# Designing a minibinder for a helical site on an interleukin

An arginine projects from a helix of the target, an interleukin family protein, and side chains from both helices and the loop of a 75-residue minibinder gather around it. Nearby lie other basic residues and a hydrophobic patch.

Target sequence: MRGSGLPLCLLSAVFYLFWTPSAGLKTLHLGSCVITTNLQGIRSGFSEIRDSVQAKDEIIDVRILRKTQSLQGTKPADQCCLLHHILRLYLDRVFKNYQPPDHHIFRKVSRLANSLLTIKKDLQLCHAHMSCPCGEEAKEKYSQILSHFEELPPQAVVVKALGELDILLQWMEEAD

Starting binder: MEEERRRRRERILRQLEQYFRENLEDMERNGEDLTEEEIREEFRDMFYYYVFIMGGEDDPNLEELFEELMEKLFR

Computed backbone of the complex, before any changes:
């Protein structure tokens, strides 16, 4: 579209709106479920606590989130359900049980948890609109993740799982 | 349901007020020069996260509860 009948000020306003509000936003296409989130902001928020959390993880040679369960490696129809279950695990069993060492970490964890809660709510809306079906691949992969989580000591697994959050965030970055 | 919600709100007010006062003292000791509005934004994130921990996220009056807590802190 070379020639436009639009006034220059309208073109400037349209360009500004599309360019400015989308900083750091990513649209996730999880099969039929489409959500928008500030994934870059969430990753930046995790980086602020990464060293504190990962330094306390004493289980260094075992992983809960493994490559075979990645969202990108999961067929699109199962991605929403898999992500929804993983977020429930993180929010209900990791964030609810994590004890931050000081007020600065608590503030950062709070911001991070609320961002993940927003994503979970969007996935719940997809489920309510029948856009988040649970196929066998999602169930199997989540069952494996849950098994990895439950095999570890309850006192140690929370810090380990929280430290693996960058893996989940990378899976979300790659899912498209 | 109304009585459970009321008791949860009372626990939230009691526990978070003390915790937020400790946060204010810590911010002052560390020389953080934040406005009341900036502090409110920090505490809002902490408030909603704590409510999530307590299982109260479905309460329709959470913003009113948060404002009540802020009034107690900054009165």
């Amino acid at each position: 579209m070379r020639g436009s009948g639009l006034p220059l000020c309208l073109l400037s306003a349209v360009f500004y709106l599309f360019w400015t509000p989308s900083a750091g936003l990513k649209t996730l296409h999880l099969g039929s479920c489409v959500i928008t989130t500030n994934l870059q902001g969430i990753r930046s928020g995790f980086s602020e606590i990464r060293d504190s959390v990962q330094a306390k993880d004493e289980i260094i040679d075992v992983r809960i989130l493994r490559k075979t369960q990645s969202l990108q490696g999961t067929k699109p129809a199962d991605q929403c359900c898999l992500l929804h279950h993983i977020l429930r695990l993180y929010l209900d069993r990791v964030f609810k049980n994590y004890q931050p060492p000081d007020h600065h970490i608590f503030r950062k964890v709070s911001r991070l948890a609320n961002s993940l809660l927003t994503i979970k709510k969007d996935l719940q809306l997809c489920h309510a609109h029948m856009s988040c079906p649970c196929g066998e691949e999602a169930k199997e992969k989540y069952s494996q993740i849950l098994s990895h989580f439950e095999e570890l000591p309850p006192q140690a697994v929370v810090v380990k799982a929280l430290g693996e959050l960058d893996i989940l965030l990378q899976w979300m970055e790659e899912a498209d | 349901m109304e009585e459970e919600r009321r008791r949860r709100r009372e626990r939230i007010l009691r526990q978070l007020e003390q915790y937020f006062r400790e946060n204010l003292e810590d911010m002052e000791r560390n020389g953080e020069d934040l406005t009341e509005e900036e502090i409110r934004e920090e505490f809002r994130d902490m408030f909603y996260y704590y409510v999530f921990i307590m299982g109260g996220e479905d309460d329709p009056n959470l913003e009113e509860l948060f404002e009540e807590l802020m009034e107690k802190l900054f009165r």

All structures and binding changes here come from computer prediction rather than laboratory measurement.

That arginine is the target's Arg107. Every target residue discussed is numbered above 90, and every swap is in the binder. Each variant is built from the best design so far, the incumbent, and compared with it. Swaps carry forward only when their variant becomes the incumbent.

## Variant 1

Problem: What happens with Glu3 to Ala and Phe52 to His? Glu3, in the first helix, has no steady target contact, while Phe52, in the second, rests against the target's Leu91, Lys96 and Leu117.

Solution: The pair is predicted to diminish binding. No reliable pose emerges. A polar histidine may suit the leucines poorly, but the two swaps are not tested separately.

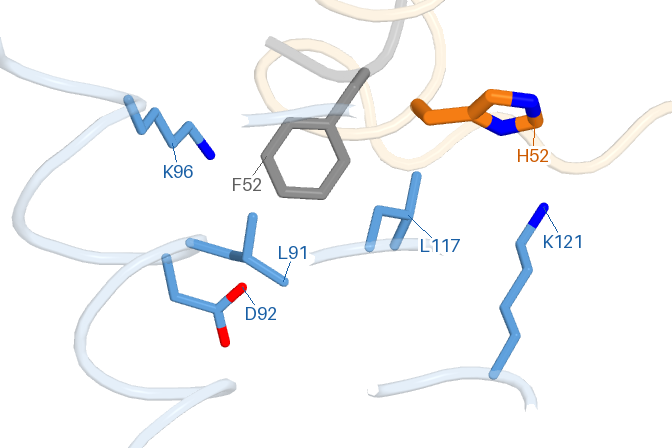
Phe52 to His near target Leu91, Lys96 and Leu117, with the old side chain gray, the new one orange and target residues blue. Throughout, dashed lines are the polar contacts of just the one model drawn; a bond that most other predictions lack is treated as absent in the text.

## Variant 2

Problem: How do Asp45 to His and Tyr49 to Ser fare in the second helix? Asp45 forms a salt bridge with target Arg111 and a backbone hydrogen bond to Asn114. Tyr49 lies against target Phe95, Phe106, Val109, Ser110 and Ala113, and hydrogen-bonds to the Phe95 backbone.

Solution: This variant is expected to be a much weaker binder. Its placement is uncertain, but removing an acid and a large ring plausibly costs both charge pairing and hydrophobic burial.

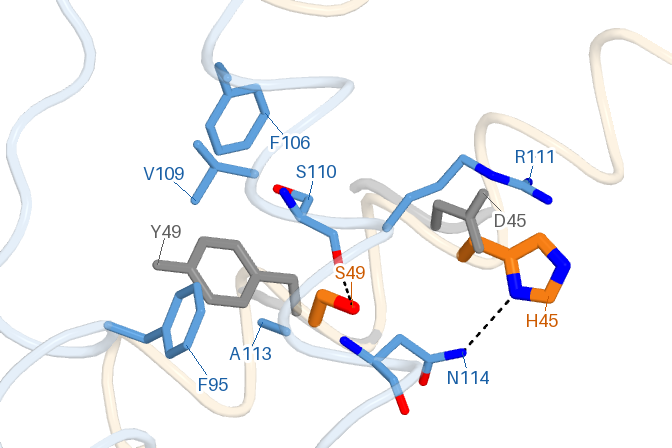
Tyr49 to Ser and Asp45 to His, with target Phe95, Phe106, Arg111 and Asn114.

## Variant 3

Problem: Ile53, in the second helix, only grazes target Lys96. What does Ile53 to Phe do?

Solution: The swap is predicted to be harmful. There is no dependable structure to explain why, though a rigid ring may fit badly at this edge of the interface.

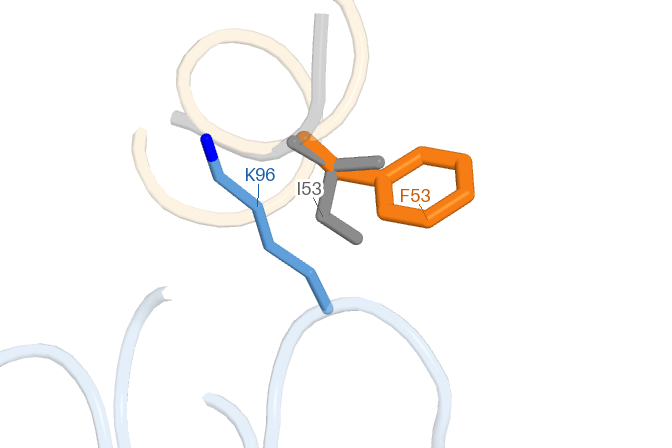
Ile53 to Phe beside target Lys96.

## Variant 4

Problem: What about Ile53 to Tyr, which replaces the same side chain near target Lys96 with a hydroxyl-bearing ring?

Solution: A weaker binder is expected. The pose is again unresolved. Since both aromatic replacements fall short, their shared bulk is a likelier cause than the hydroxyl.

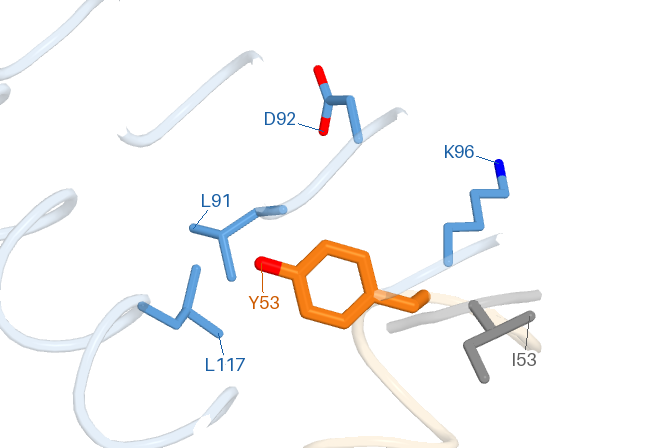
Ile53 to Tyr with target Leu91, Asp92, Lys96 and Leu117.

## Variant 5

Problem: What follows from Glu42 to Asp with Phe52 to Ala? Glu42, in the second helix, forms salt bridges with target Arg107 and Arg111, and Phe52 covers target Leu91, Lys96 and Leu117.

Solution: Together they are predicted to diminish binding. The new contacts cannot be trusted. A shorter acid might struggle to reach the arginines, alanine might leave the leucines uncovered, or both.

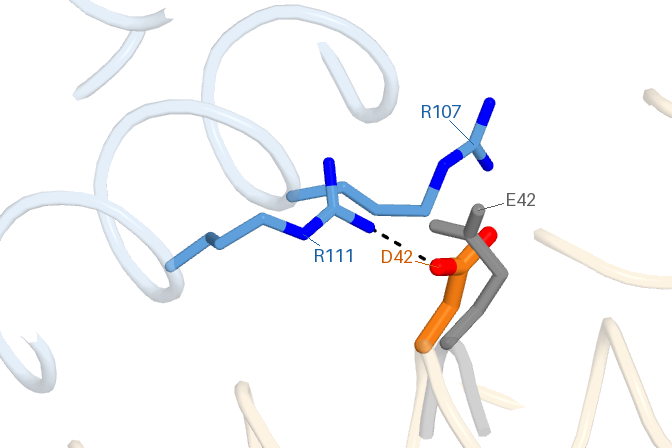
Glu42 to Asp with target Arg107 and Arg111.

## Variant 6

Problem: Tyr49 sits in the patch around target Phe95 and Phe106, hydrogen-bonded to the Phe95 backbone. What is the effect of Tyr49 to Phe?

Solution: The swap is predicted to boost binding, and this variant becomes the incumbent. Phe49 gives up the hydrogen bond but still meets target Phe95, Phe106, Val109, Ser110 and Ala113. Perhaps that bond does not repay the cost of stripping water from a hydroxyl in such nonpolar surroundings.

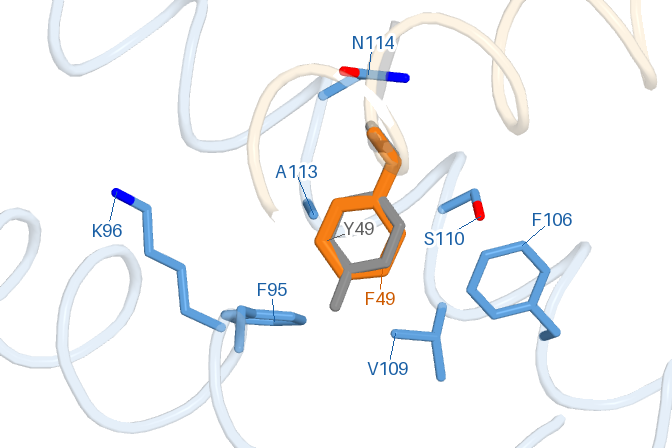
Tyr49 to Phe among target Phe95, Phe106, Val109, Ser110 and Ala113.

## Variant 7

Problem: How does Phe52 to Leu work out, where the ring touches target Leu91, Lys96 and Leu117?

Solution: Leucine is predicted to be harmful. No convincing pose is found. Because this swap stands alone, it suggests that hydrophobicity is not enough and that the ring's size or flat shape matters.

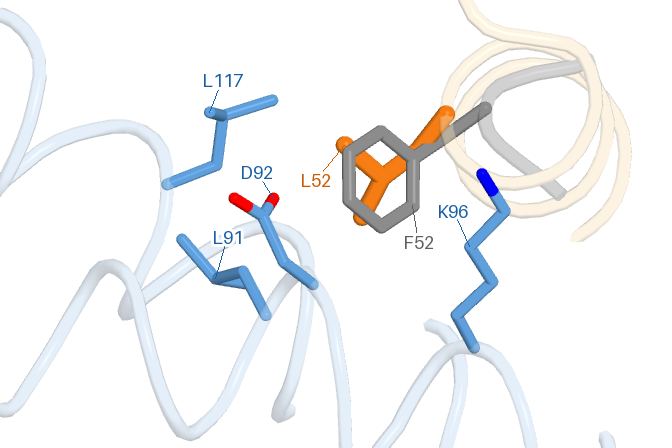
Phe52 to Leu near target Leu91, Lys96 and Leu117.

## Variant 8

Problem: What comes of Asp45 to Ser with Tyr48 to Glu? Asp45 touches target Ser110, pairs with Arg111 and makes a backbone hydrogen bond to Asn114. Tyr48, a helical turn along, just brushes Asn114.

Solution: The result is expected to be a weaker binder. Ser45 keeps the backbone bond and adds another hydrogen bond to Asn114, but loses the packing and the salt bridge. Glu48 remains peripheral. Lost charge pairing is a plausible cause, although the swap at 48 may contribute.

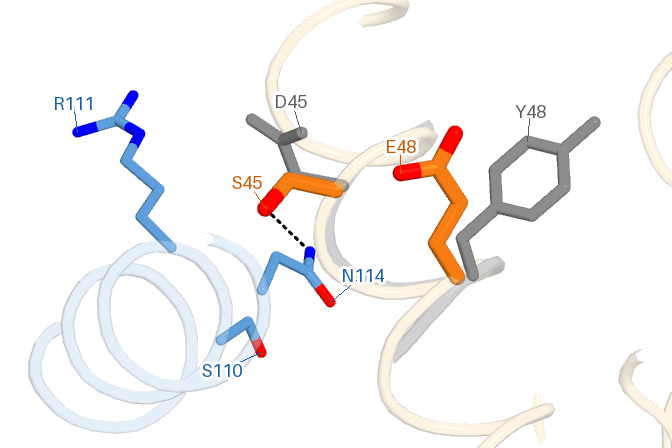
Asp45 to Ser and Tyr48 to Glu near target Ser110, Arg111 and Asn114, with the old binder laid onto the new pose.

## Variant 9

Problem: Tyr19, in the first helix, leans on target His103 and Phe106. What does Tyr19 to Met bring?

Solution: It is predicted to boost binding greatly, and Met19 joins the incumbent. Methionine touches only Phe106. Binder Asn23 now packs against target Arg107, while Asp26 trades its hydrogen bond to His103 for packing and gains a salt bridge to Arg107, which Glu42 loses. A slimmer, flexible side chain may let the first helix settle more favorably.

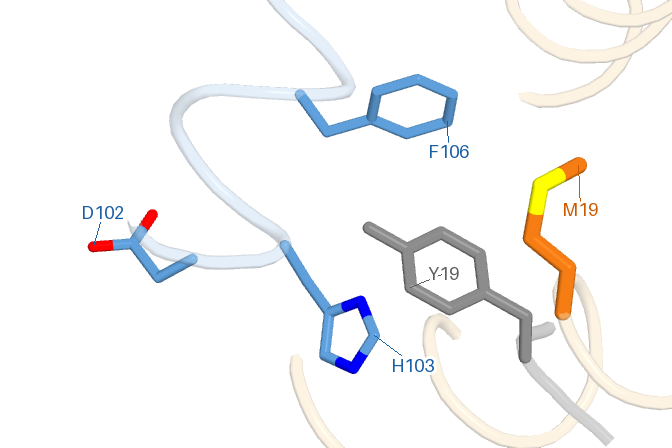
Tyr19 to Met with target Asp102, His103 and Phe106.

## Variant 10

Problem: What if Phe49 to Gln accompanies Ile53 to Thr? Phe49 occupies the patch around target Phe95 and Phe106, whereas Ile53 scarcely reaches target Lys96.

Solution: The combination is predicted to be very harmful. The binder cannot be placed with confidence. A polar amide probably suits the hydrophobic patch poorly, but the threonine's share is unknown.

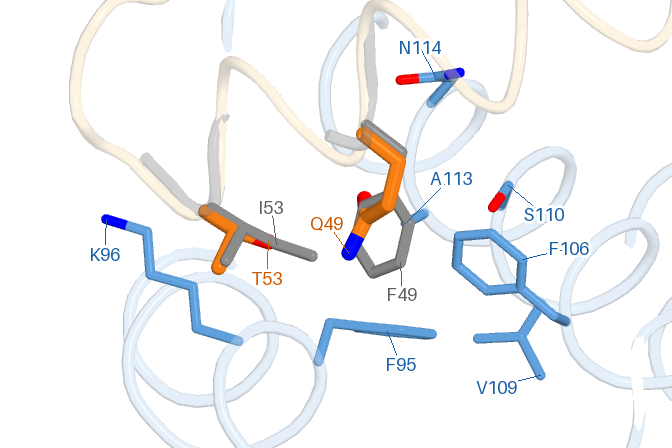
Phe49 to Gln and Ile53 to Thr, with target Phe95, Lys96 and Phe106.

## Variant 11

Problem: How does Phe49 to Ile alone fare, given the ring's contacts with target Phe95, Phe106, Val109, Ser110 and Ala113?

Solution: A far weaker binder is expected. Ile49 keeps Ser110 and Ala113 and reaches target Leu117, but misses both phenylalanines and Val109. Elsewhere, binder Glu42 regains its bridge to Arg107, while Asn23 and Asp45 lose contacts. A compact, branched side chain apparently cannot span the patch as a ring does.

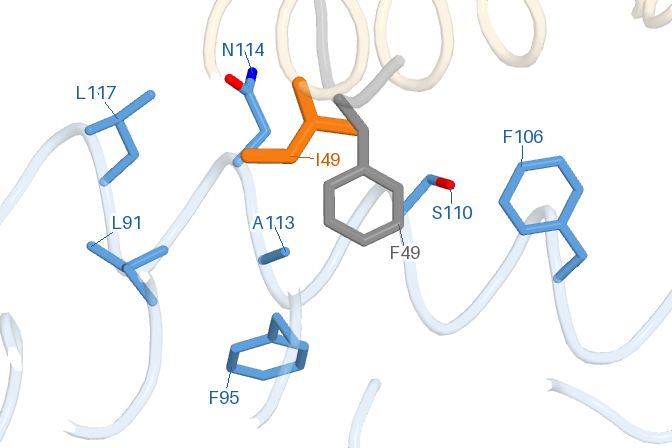
Phe49 to Ile among target Phe95, Phe106, Ser110, Ala113 and Leu117.

## Variant 12

Problem: What do Glu3 to Ala and Met46 to Ile do together? Glu3 has no lasting target contact, and Met46, in the second helix, lies against target Phe106 and Arg107.

Solution: The pair is predicted to be helpful, and both swaps enter the incumbent. Ile46 has the same partners and Ala3 gains none, so the contacts do not explain the gain. Isoleucine's lower flexibility or alanine's preference for helices could contribute.

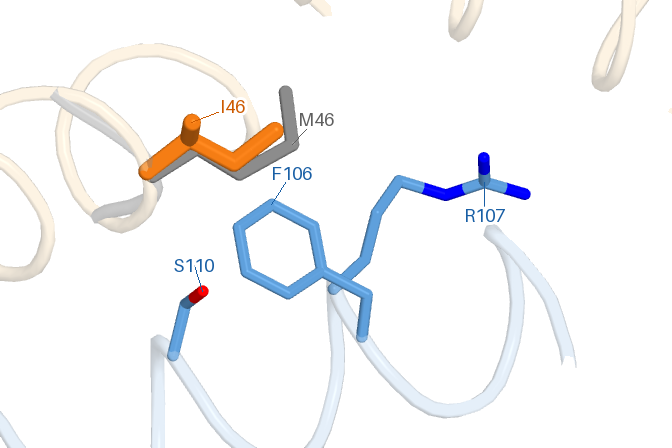
Met46 to Ile with target Phe106, Arg107 and Ser110.

## Variant 13

Problem: Asp26, in the first helix, touches target His103 and forms a salt bridge with Arg107. What happens with Asp26 to Ser?

Solution: Serine is predicted to diminish binding. It still touches His103 but has no charge to offer Arg107. Binder Glu42 picks up packing and a salt bridge with that arginine, seemingly without making up the loss.

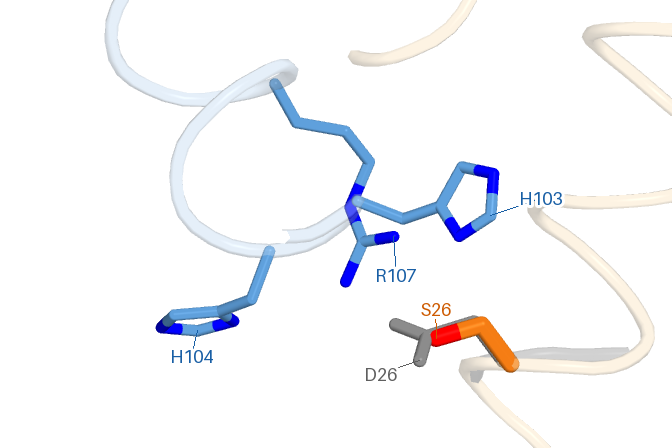
Asp26 to Ser near target His103, His104 and Arg107.

## Variant 14

Problem: What is the effect of Ile12 to Leu in the first helix, with Phe43 to Leu and Met54 to Lys in the second? None of the old residues steadily contacts the target.

Solution: This variant is expected to be a stronger binder, and all three swaps carry forward. The new residues also lack steady contacts, although binder Asp45 gains a hydrogen bond to target Asn114. An indirect adjustment of the helices is possible, but no single swap can be credited.

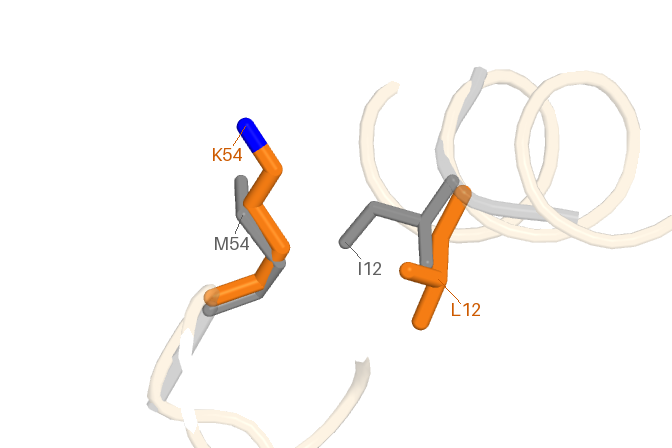
Ile12 to Leu and Met54 to Lys, with no target residue close enough to draw.

## Variant 15

Problem: Tyr48 makes only glancing contact with target Asn114. How does Tyr48 to Leu turn out?

Solution: The swap is predicted to be harmless but brings no clear gain, so the incumbent keeps tyrosine. Leu48 skims Asn114 in the same way, suggesting that this position does not need a ring.

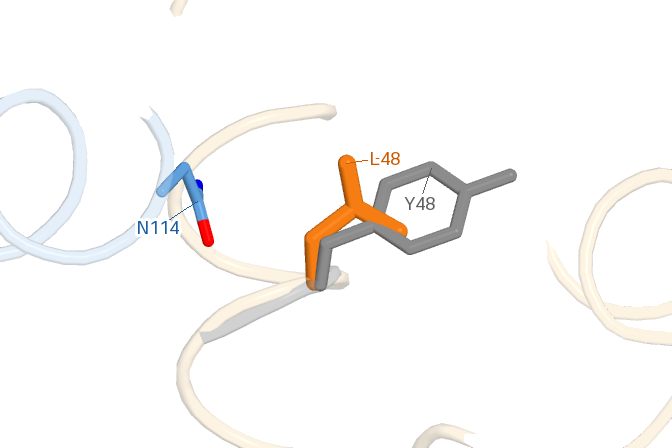
Tyr48 to Leu beside target Asn114.

## Variant 16

Problem: What follows from Asn23 to Tyr and Met27 to Gln in the first helix? Asn23 nestles against target His103 and Arg107, hydrogen-bonding to the latter, and Met27 also lies against Arg107.

Solution: These swaps are predicted to diminish binding sharply. Tyr23 hardly reaches Arg107, and Gln27 has no steady contact. Binder Asp26 and the loop's Glu32 lose their salt bridges to Arg107, and Asp45 loses a hydrogen bond to target Asn114. The pair seems to disrupt the network around the arginine.

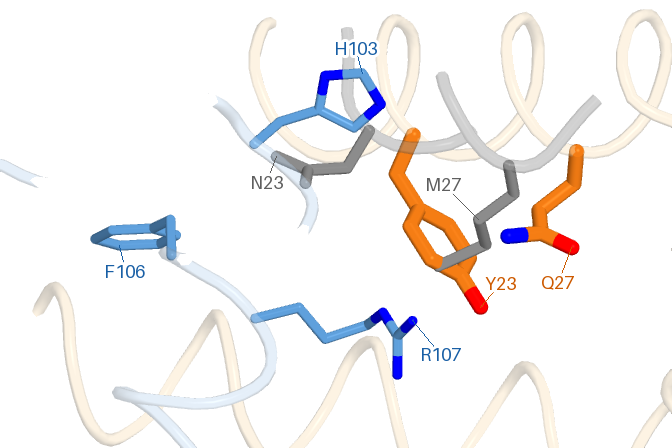
Asn23 to Tyr and Met27 to Gln, with target His103, Phe106 and Arg107.

## Variant 17

Problem: How do Asp26 to Leu, Ile46 to Leu and Phe52 to Ile combine? On the target, Asp26 engages His103 and Arg107, Ile46 meets Phe106 and Arg107, and Phe52 covers Leu91, Lys96 and Leu117.

Solution: The trio is predicted to be highly harmful. No trustworthy pose results. Losing both the acid at 26 and the ring at 52 would fit the earlier single swaps, while the effect of Leu46 remains unknown.

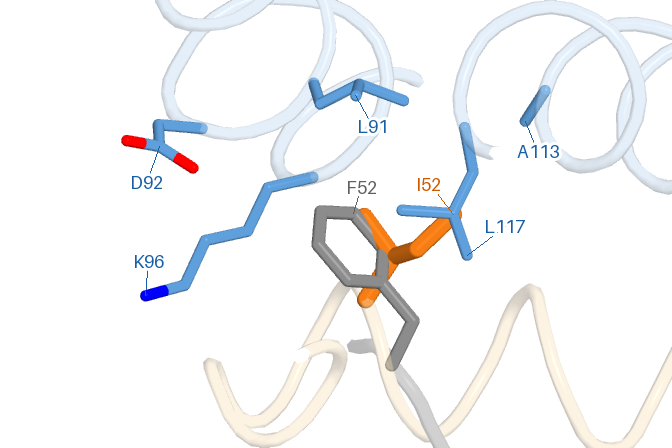
Phe52 to Ile near target Leu91, Lys96, Ala113 and Leu117.

## Variant 18

Problem: What does Ile53 to Val do, trimming a side chain that lightly touches target Lys96?

Solution: The variant is expected to be a weaker binder. Val53 settles against target Leu91 and Phe95. Binder Glu22 gains a hydrogen bond to target His103, and Lys54 bonds to the backbone of target Lys96 and Tyr98. However, Phe52 loses its packing against Leu91, Lys96 and Leu117, which probably outweighs these additions.

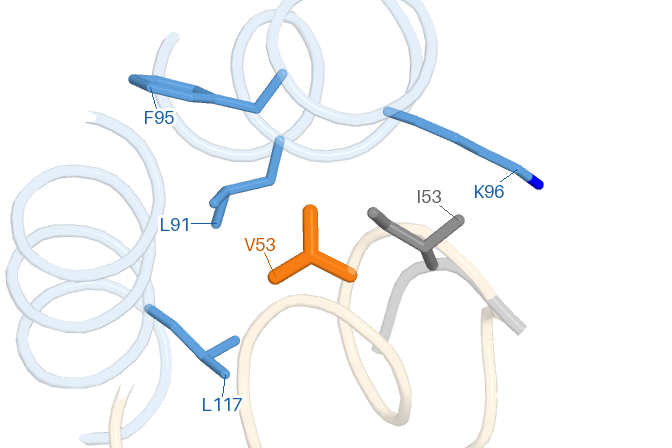
Ile53 to Val with target Leu91, Phe95, Lys96 and Leu117.

## What this target wants

The best design is variant 14, which is expected to be a much stronger binder than the start. It carries Glu3 to Ala, Ile12 to Leu, Tyr19 to Met, Phe43 to Leu, Met46 to Ile, Tyr49 to Phe and Met54 to Lys.

Final binder: MEAERRRRRERLLRQLEQMFRENLEDMERNGEDLTEEEIREELRDIFYFYVFIKGGEDDPNLEELFEELMEKLFR

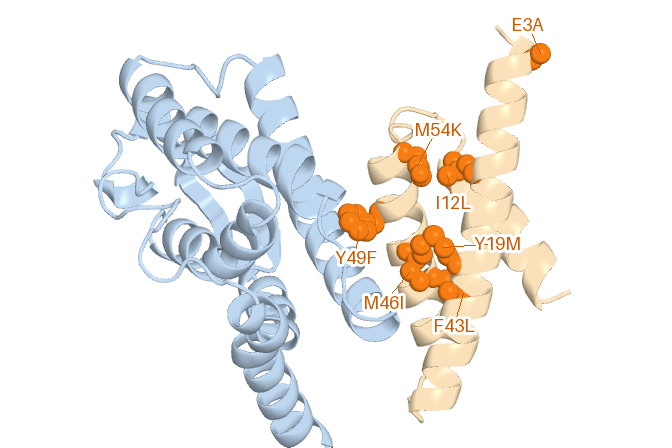
The whole final complex, with the target pale blue, the binder pale orange and side chains that differ from the start as orange spheres.

The predictions favor two phenylalanines on the binder's second helix. Phe49 spans the patch around target Phe95 and Phe106, and Phe52 covers target Leu91, Lys96 and Leu117. Beside target Phe106, they favor methionine over tyrosine at binder position 19, with a hydrophobic residue such as isoleucine at 46.

They also favor surrounding the target's arginines. Arg107 receives a hydrogen bond from binder Asn23, salt bridges from Asp26 and Glu32, and packing from Met27 and Ile46. Target Arg111 pairs with binder Glu42 and Asp45, and the latter also bonds to target Asn114.

Binder position 48 tolerates leucine, but the predictions argue against smaller or polar residues at 49 and 52, removing the acid at 26 and probably at 45, and combining a bulky residue at 23 with a polar one at 27. They also favor keeping Ile53: despite its slight contact with the target, both the larger and the smaller replacements tried are predicted to diminish binding.